A binder for this site on the biofilm growth-associated repressor from Pseudomonadota faces mixed chemistry. Across helices, a piece of strand and loops, hydrophobic and aromatic side chains lie among glutamines and charged residues. The problem is to shield the oily parts from water while leaving the polar groups either solvated or paired with a partner.

Target sequence: METPAIQETDYNLDAMRGAAYKASSLLKAMGNADRLMLLCQLSQGEHCVSDLEQKVGIGQPTLSQQLGVLREEMLVATRRDGKQIYYRVASAPVLAVLQVLYAQFCAPRPLFNDEAD

Starting binder, a 124-residue nanobody: QWQLVESGGGLVQAGGSLRLSCTASGRISILLVAGWYRQTAGNEREWVAYIKLNNRTKYADSVKGRFTISRDNAKNTVYLQMNSLKPEDTAVYYCAAQALRIDENTLKETEPSWGQGTPVTVSS

Predicted starting complex, target first:
Amino acid sequence: METPAIQETDYNLDAMRGAAYKASSLLKAMGNADRLMLLCQLSQGEHCVSDLEQKVGIGQPTLSQQLGVLREEMLVATRRDGKQIYYRVASAPVLAVLQVLYAQFCAPRPLFNDEAD
Amino acid sequence: QWQLVESGGGLVQAGGSLRLSCTASGRISILLVAGWYRQTAGNEREWVAYIKLNNRTKYADSVKGRFTISRDNAKNTVYLQMNSLKPEDTAVYYCAAQALRIDENTLKETEPSWGQGTPVTVSS
């Protein structure tokens, strides 16, 4: 006689739904080309706003708006150093997703002769 | 900071098989690209095969159809299955790779790293 499968199924589905909501929320926050470029640059280390503007090529006011979205979603955090505000990635899942995207869309430095051609 | 260690080399008769392994250890998250070069005495290192994180592979013409490269991301290990070995395959085989490293707040490419080499001898 089997135990009630409905109870195990409901527990597994609830856990899967919770994970899906968290993942969807993360992907929605990352699902903007400007925000992805900012996250990619911030994944290299902390940057102040002027440094991000120069390196990523996103001008004001868009830069501040997109950084605001990332901060509200807790994907980045800030610290103050004098007059400068530095941003950094604050989400381990973001770094994991960026790792996959990096492998798919960004060329690594050449290591093998075939890739250098 | 991180290193590559090859294993699986040795002496084998022509027509035989060997499986090389290359395991990464240290401060890395995953291998971005990894593969093998080989070197015979008095010659420059010759590219053999590589595999990318997305499982795309490439092979030198001299080994196509005989060698298969694969990876196990959970173990940060890359394998080279060498079948139908010929005396011309005799060389020291070197693993080479670049990795991605995730620290608390960053994701960075590592500098390339090379293993110490594992000798393979194919006797006739």
């Amino acid at each position: 006689m089997e135990t009630p499968a409905i109870q195990e199924t409901d527990y597994n589905l609830d856990a899967m739904r919770g994970a899906a909501y968290k993942a969807s929320s993360l992907l929605k926050a990352m699902g903007n080309a400007d925000r992805l470029m900012l996250l990619c640059q911030l994944s290299q280390g902390e940057h102040c706003v002027s440094d991000l503007e120069q390196k990523v090529g996103i001008g004001q006011p868009t830069l501040s708006q997109q950084l605001g979205v990332l901060r509200e979603e807790m994907l980045v955090a800030t610290r103050r150093d004098g007059k400068q505000i530095y941003y950094r990635v604050a989400s381990a899942p973001v770094l994991a997703v960026l790792q996959v995207l990096y492998a798919q869309f960004c060329a690594p430095r050449p290591l093998f002769n075939d890739e250098a051609d | 900071q991180w290193q590559l260690v090859e294993s699986g080399g040795g002496l084998v008769q022509a027509g035989g098989s060997l499986r090389l392994s290359c395991t990464a250890s240290g401060r890395i998250s995953i291998l971005l690209v990894a593969g093998w070069y080989r070197q015979t005495a008095g010659n420059e290192r010759e590219w053999v095969a590589y595999i990318k994180l997305n499982n795309r592979t490439k092979y030198a013409d001299s080994v196509k159809g005989r060698f298969t490269i694969s990876r196990d991301n959970a173990k940060n290990t890359v394998y080279l299955q060498m079948n139908s070995l010929k005396p011309e395959d005799t060389a020291v085989y070197y693993c080479a790779a670049q990795a991605l490293r995730i620290d608390e707040n960053t994701l960075k490419e590592t500098e390339p790293s090379w293993g110490q080499g594992t000798p393979v001898t194919v006797s006739s």

All structures and outcomes here come from computer modelling, so they are plausible predictions that no measurement has checked. Residues are numbered sequentially along each chain, without an antibody numbering scheme. Each trial edits the best binder so far, called the reference, and is compared with it.

## Trial 1: Q98L

What happens when a glutamine in the binder's CDR3 loop becomes leucine?

Result: Predicted binding is stronger with Q98L, and the edit enters the reference. The glutamine only grazes target Pro108, Arg109 and Leu111, whereas the leucine settles against Arg109 and Leu111. A nonpolar side chain probably makes a better neighbour for the target's leucine and the hydrocarbon stem of its arginine.

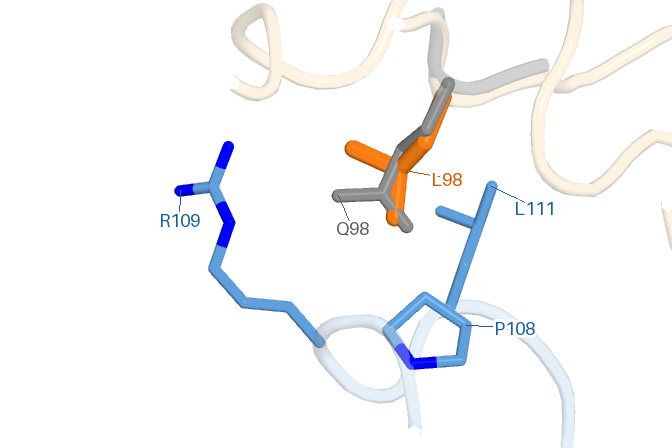
Q98L, with the old side chain in gray, the new one in orange, and target Pro108, Arg109 and Leu111 in blue. The close-ups each come from a single predicted structure, whose polar contacts are dashed; the text follows the consensus of the predictions, so the two can differ.

## Trial 2: S29R

How does arginine fare in place of binder Ser29 in CDR1?

Result: S29R is predicted to weaken binding greatly and is dropped. The serine lightly touches target Gln99. With arginine, the binder cannot be placed reliably, so no new contacts can be described. The long side chain may need more room than this position offers.

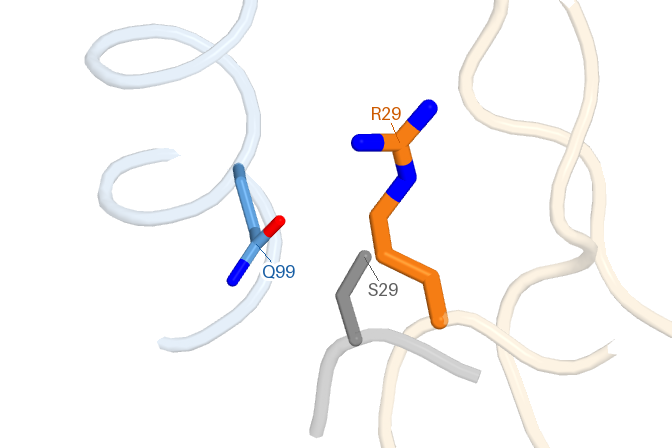
S29R beside target Gln99.

## Trial 3: L32K

What is the effect of a lysine at CDR1 position 32?

Result: L32K ranks far lower, so binder Leu32 stays. The leucine rests against target Tyr102, Ala103 and Pro108, a largely nonpolar patch. The lysine variant has no dependable modelled arrangement, but the cost of burying a charge there is a reasonable explanation.

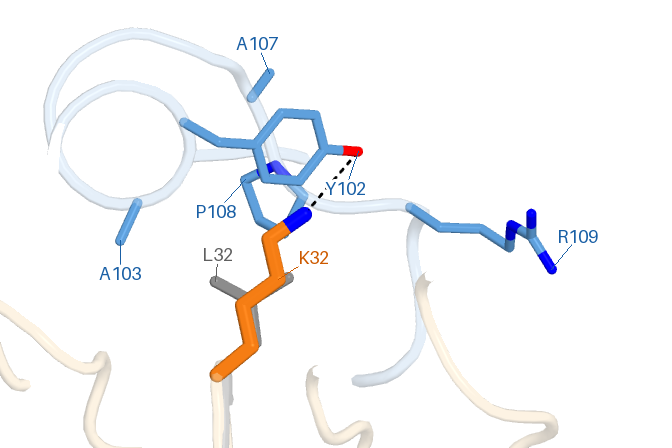
L32K among target Tyr102, Ala103, Ala107, Pro108 and Arg109.

## Trial 4: P112F

How does phenylalanine compare with binder Pro112, late in CDR3?

Result: P112F is predicted to be strongly deleterious, and the reference is unchanged. The proline lies against target Leu111, while the variant's position on the target is uncertain. Proline is compact and restricts the backbone, so a bulky replacement could disturb both the fit and the shape of the loop.

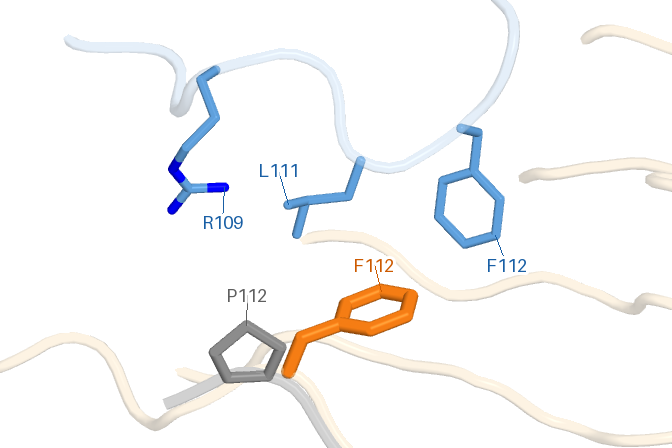
P112F with target Arg109, Leu111 and Phe112.

## Trial 5: T110I

What follows from exchanging binder Thr110 in CDR3 for isoleucine?

Result: Predicted binding is much weaker with T110I, which is discarded. The threonine uses its backbone to hydrogen-bond to target Arg109. Isoleucine has the same backbone groups, and the variant yields no trustworthy complex, so the contacts leave this loss unexplained.

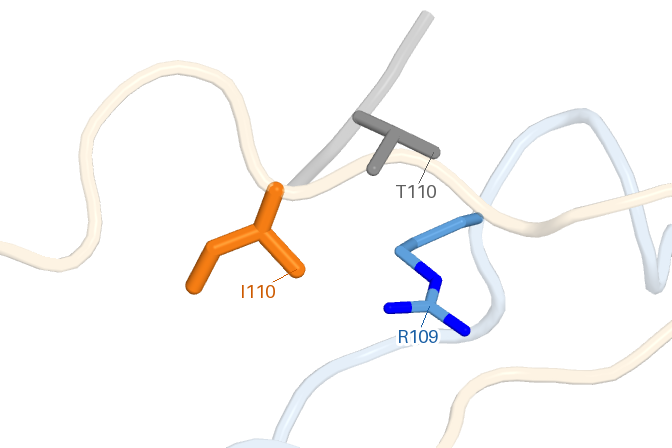
T110I next to target Arg109.

## Trial 6: V33Y

What does tyrosine do in place of binder Val33 in CDR1?

Result: V33Y ranks lower and is not kept. The valine nestles against target Pro108 and Phe112. Tyrosine instead meets target Leu111 and hydrogen-bonds to Asp114. Meanwhile, binder Tyr37 loses its hydrogen bond to the target's Leu111 backbone, binder Tyr50 leaves target Phe112, and binder Lys58 loses its salt bridge to target Asp114. The larger ring seems to gain its contacts at its neighbours' expense.

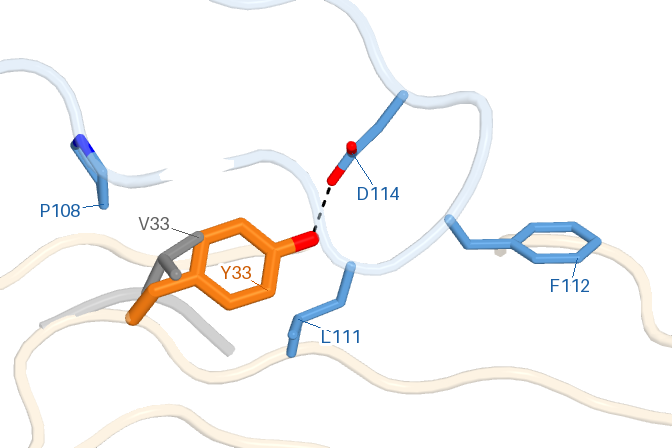
V33Y with target Pro108, Leu111, Phe112 and Asp114.

## Trial 7: L53A

What comes of shortening binder Leu53 in CDR2 to alanine?

Result: L53A is predicted to be beneficial and joins the reference. Leucine presses against target Ala103, which the new alanine scarcely reaches. Reduced contact does not itself explain a gain, though the leucine may crowd this part of the helix.

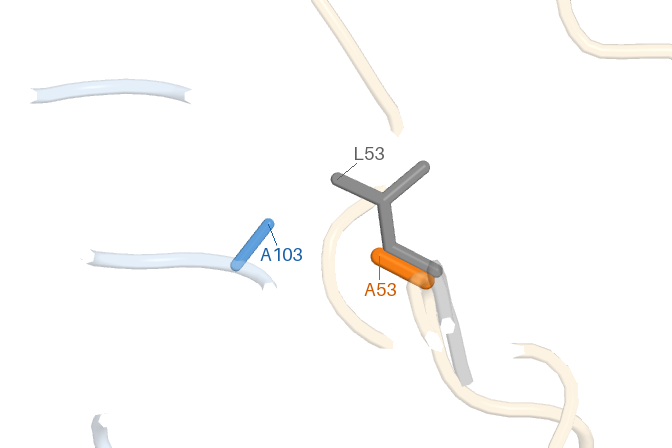
L53A opposite target Ala103.

## Trial 8: D103T

How does the design respond when binder Asp103 in CDR3 becomes threonine?

Result: D103T is predicted to strengthen binding and is carried forward. Both residues merely brush target Leu95, so the contacts offer no clear cause. One possibility is that an uncharged side chain is easier to accommodate near that leucine.

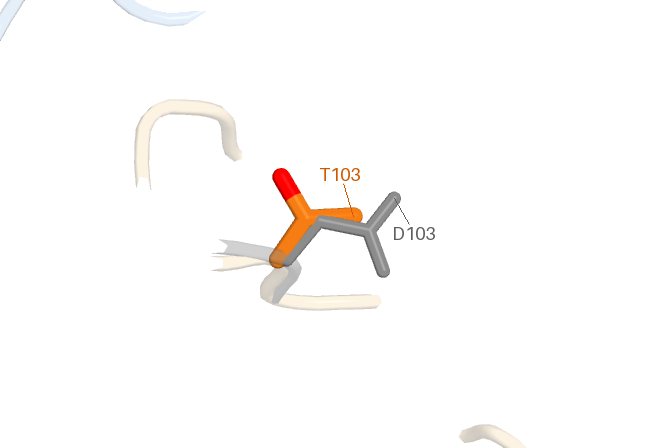
D103T, with no target residue close enough to be drawn.

## Trial 9: K52R

Does it matter whether lysine or arginine occupies CDR2 position 52?

Result: K52R is predicted to be roughly neutral, and the reference keeps lysine. Arginine turns a glancing contact with target Asp117 into a salt bridge, and binder Glu109 gains packing against target Arg109. The new ion pair may only repay the cost of drawing its charges out of water.

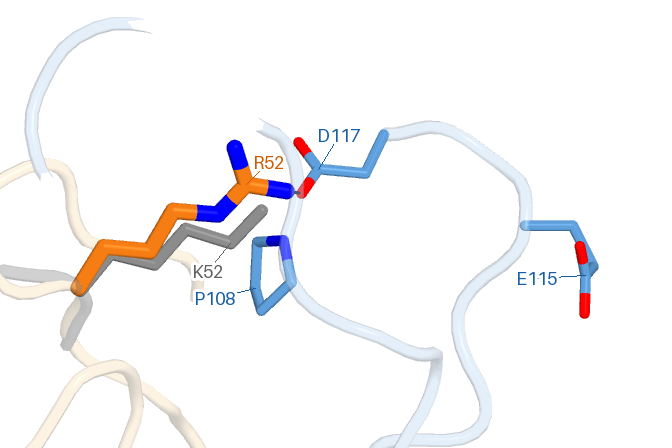
K52R with target Pro108, Glu115 and Asp117.

## Trial 10: S29M

What happens with methionine, which is long but uncharged, at CDR1 position 29?

Result: S29M ranks far below the reference and is set aside. In the current reference, binder Ser29 hydrogen-bonds to target Gln99, which methionine hardly touches. Binder Ile30 gains contact with target Val100 and Ala103, and the backbone of binder Ala53 bonds to target Gln104. In CDR3, however, Ala96 and Lys108 lose their packing against target Phe112 and Gln44 respectively, and binder Asn105 loses its bond to the target's Val89 backbone. This suggests that the extra bulk shifts the whole binder.

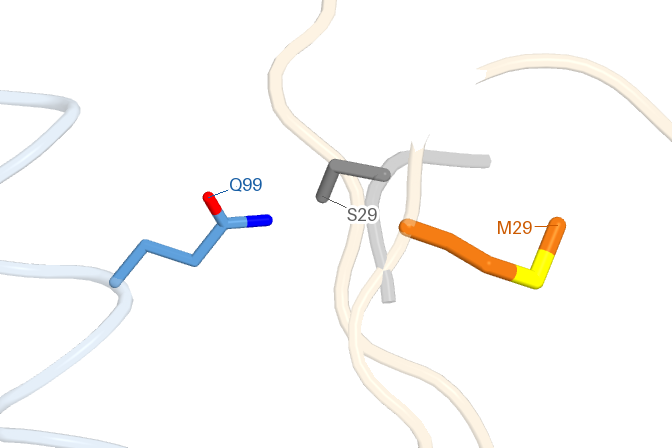
S29M near target Gln99.

## Trial 11: I30Y

How does an aromatic ring fare in place of binder Ile30 in CDR1?

Result: Predicted binding is weaker with I30Y, so the isoleucine is retained. Both side chains lie against target Gln99, and tyrosine also reaches target Ala103. That added contact does not account for the decline, although a broad, rigid ring may fit the helix less comfortably.

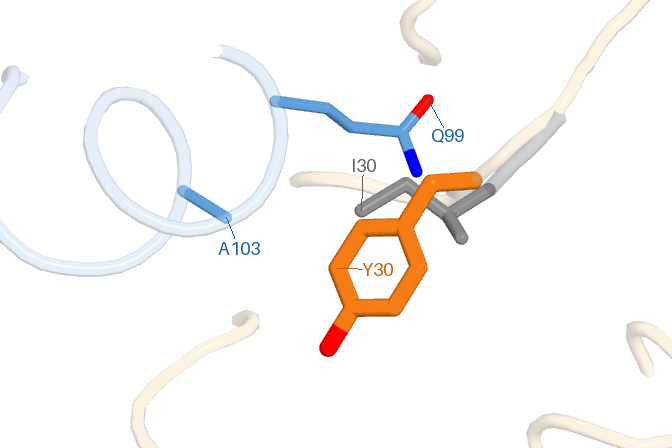
I30Y alongside target Gln99 and Ala103.

## Trial 12: I30L + R56D

What is the combined effect of leucine at CDR1 position 30 and a charge reversal at CDR2 position 56?

Result: I30L + R56D ranks higher, and both edits pass into the reference. Binder Leu30 leans on target Gln99 as the isoleucine does, and neither arginine nor aspartate at binder position 56 holds a lasting contact with the target. Side-chain shape or overall charge could be responsible, but the contacts do not explain the gain and neither edit can be credited alone.

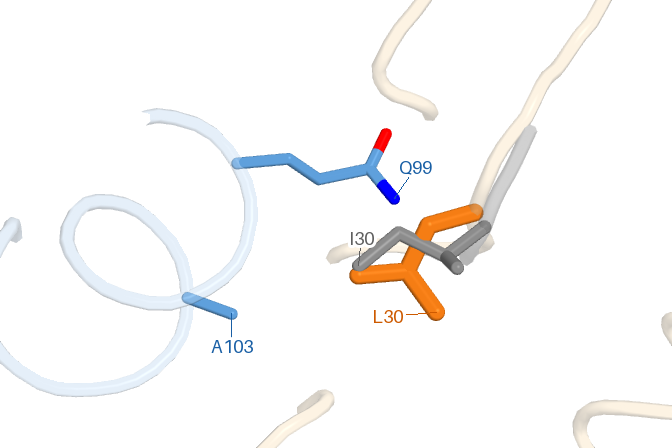
I30L with target Gln99 and Ala103.

## Trial 13: E109R + T110D

What happens when CDR3 position 109 turns positive and its neighbour turns negative?

Result: E109R + T110D is predicted to weaken binding sharply, and neither edit is kept. Binder Glu109 both packs against and hydrogen-bonds to target Tyr102, and forms a salt bridge with target Arg109. Its arginine replacement retains only the packing and bonds instead to the target's Cys40 backbone.

Binder Thr110 bonds through its backbone to target Arg109, whereas the aspartate bonds to target Tyr102 and the target's Arg109 backbone while resting against target Pro108 and Arg109. Elsewhere, binder Val33, Ile102 and Asn105 lose contacts with target Pro108, Gln99 and Val89 respectively. Replacing an ion pair with like charges is a plausible cause, though the edits are not tested separately.

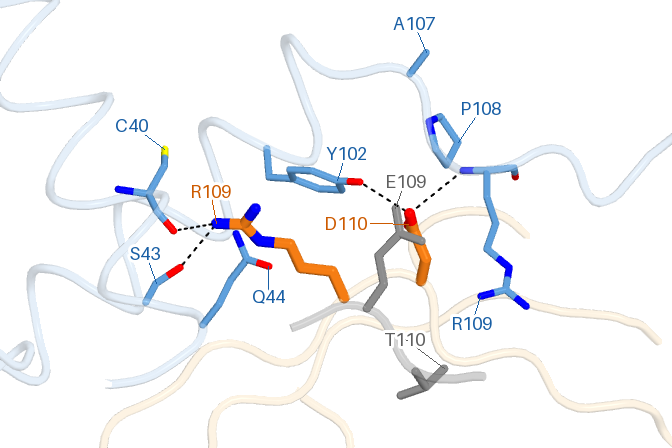
E109R + T110D with target residues including Cys40, Tyr102, Pro108 and Arg109.

## Trial 14: Y50F + N105V

How does the binder fare without the polar groups of Tyr50 in CDR2 and Asn105 in CDR3?

Result: Y50F + N105V is predicted to be highly deleterious, and the reference stands. The tyrosine sits against target Phe112 and hydrogen-bonds to Asp117, while phenylalanine only skims target Glu115. The asparagine bonds to the target's Val89 backbone, while valine makes faint contact with target Leu42, Ser43, Val89 and Leu95. Binder Ile102 also parts from target Gln99. Each edit removes a hydrogen bond without supplying firm packing, so either may contribute.

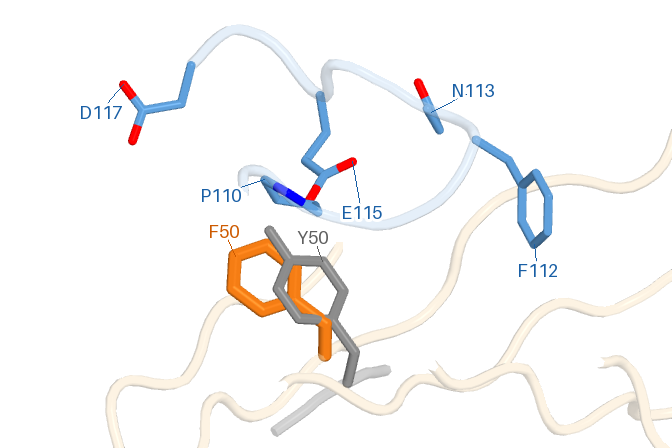
Y50F with target Pro110, Phe112, Asn113, Glu115 and Asp117.

## Trial 15: L30F + P112N

What do phenylalanine at CDR1 position 30 and asparagine at CDR3 position 112 do together?

Result: Predicted binding is far weaker for L30F + P112N, and the pair is dropped. Phenylalanine keeps the leucine's contact with target Gln99 and adds Ala103. Asparagine keeps the proline's contact with target Leu111 and adds a hydrogen bond to target Arg109. Yet binder Leu98 comes away from target Leu111, and binder Glu111 loses its salt bridge to target Arg109. The cause could be a looser CDR3, an awkward ring in CDR1, or both.

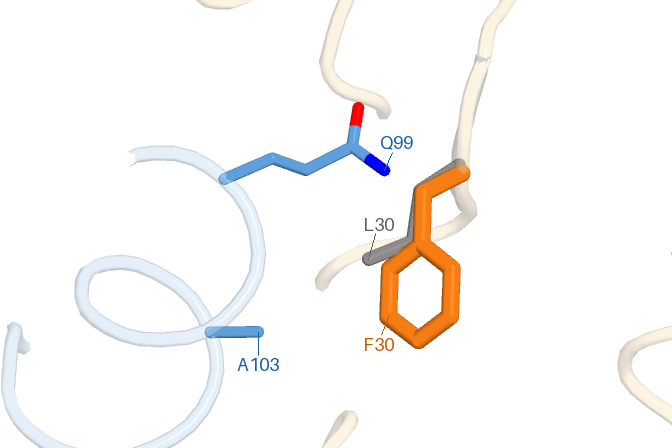
L30F beside target Gln99 and Ala103.

## Trial 16: S29H

How does histidine, which can also form hydrogen bonds, compare with binder Ser29?

Result: S29H ranks much lower, leaving serine in the reference. The hydrogen bond to target Gln99 gives way to a marginal touch, and binder Ala96 loses its packing against target Phe112. Arginine, methionine and histidine differ chemically but are all larger than serine, which suggests that small size matters at this CDR1 position.

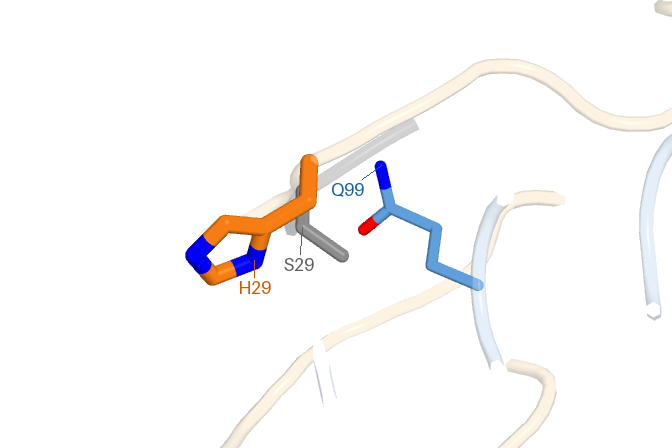
S29H with target Gln99.

## Trial 17: A97S + I102V

What comes of adding a hydroxyl at position 97 and removing a carbon at position 102, both in CDR3?

Result: A97S + I102V is predicted to weaken binding substantially and is not adopted. Alanine and serine alike make minimal contact with target Leu111. Binder Ile102 spans target Leu95 and Gln99, but valine reaches only Leu95, and binder Ser29 also loses its bond to Gln99. A poorer hold on that glutamine may be the cause, although an effect of A97S cannot be excluded.

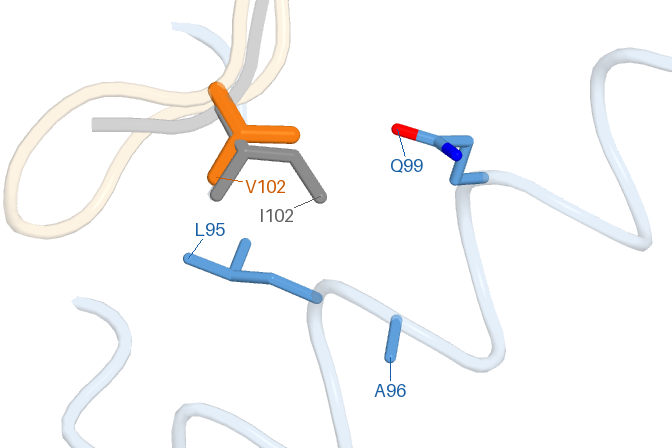
I102V with target Leu95, Ala96 and Gln99.

## Trial 18: Y50L + E104M

What is the effect of leucine at CDR2 position 50 together with methionine at CDR3 position 104?

Result: Y50L + E104M ranks lower, so the reference remains. Leucine finds no stable contact to replace those of the tyrosine with target Phe112 and Asp117. Glutamate and methionine both just graze target Leu95. Binder Tyr37 and Leu98 lose their contacts with target Leu111, and the salt bridge from binder Glu111 to target Arg109 disappears. The contacts point toward the missing tyrosine, but the paired edits leave that unproven.

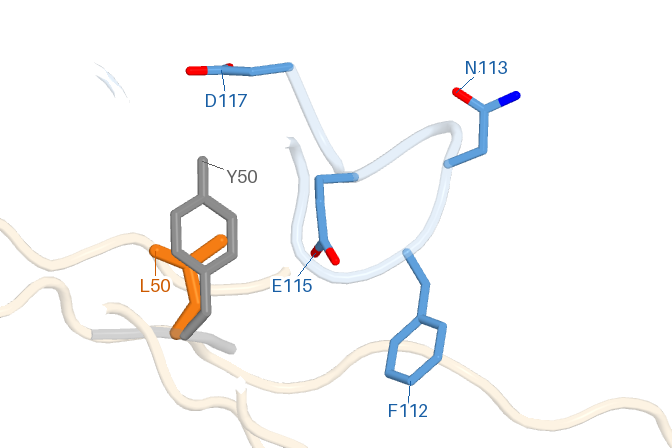
Y50L with target Phe112, Asn113, Glu115 and Asp117.

## What this target wants from a binder

The best design overall carries I30L + L53A + R56D + Q98L + D103T. It ranks far higher than the start, and its interface is predicted with confidence.

Final sequence: QWQLVESGGGLVQAGGSLRLSCTASGRISLLLVAGWYRQTAGNEREWVAYIKANNDTKYADSVKGRFTISRDNAKNTVYLQMNSLKPEDTAVYYCAALALRITENTLKETEPSWGQGTPVTVSS

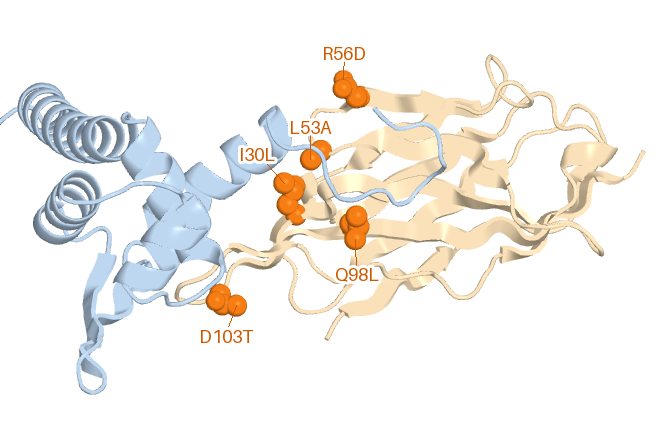
The whole final complex, with the target in pale blue, the binder in pale orange and the side chains that differ from the start as orange spheres.

Along the target helix from Leu95 to Ala103, the predictions favor aliphatic side chains, supplied by binder Leu30, Leu32, Leu100, Ile102 and Leu107, with the small Ser29 hydrogen-bonding to target Gln99. Over the target loop from Pro108 to Phe112, they favor leucine at binder position 98 and compact residues at 33 and 112, alongside binder Ala96 and the rings of Tyr37 and Tyr50.

Polar contacts complete the modelled interface. Binder Asn105 and Leu107 bond to the target backbone at Val89 and Ser43 respectively, and binder Glu109 and Glu111 pair with target Arg109. In the final complex, binder Tyr50, Lys52 and Lys58 all engage target Asp117.

The predictions also favor alanine over leucine at binder position 53, threonine over aspartate at 103, and threonine over isoleucine at 110. They argue against bulk at binder positions 29, 33 and 112, an aromatic ring at 30, and a positive charge at 32. Paired edits suggest, less directly, leaving binder Tyr50, Ile102, Asn105 and Glu109 intact. Overall, they favor side chains that fit without displacing their neighbours over those that simply reach more of the target.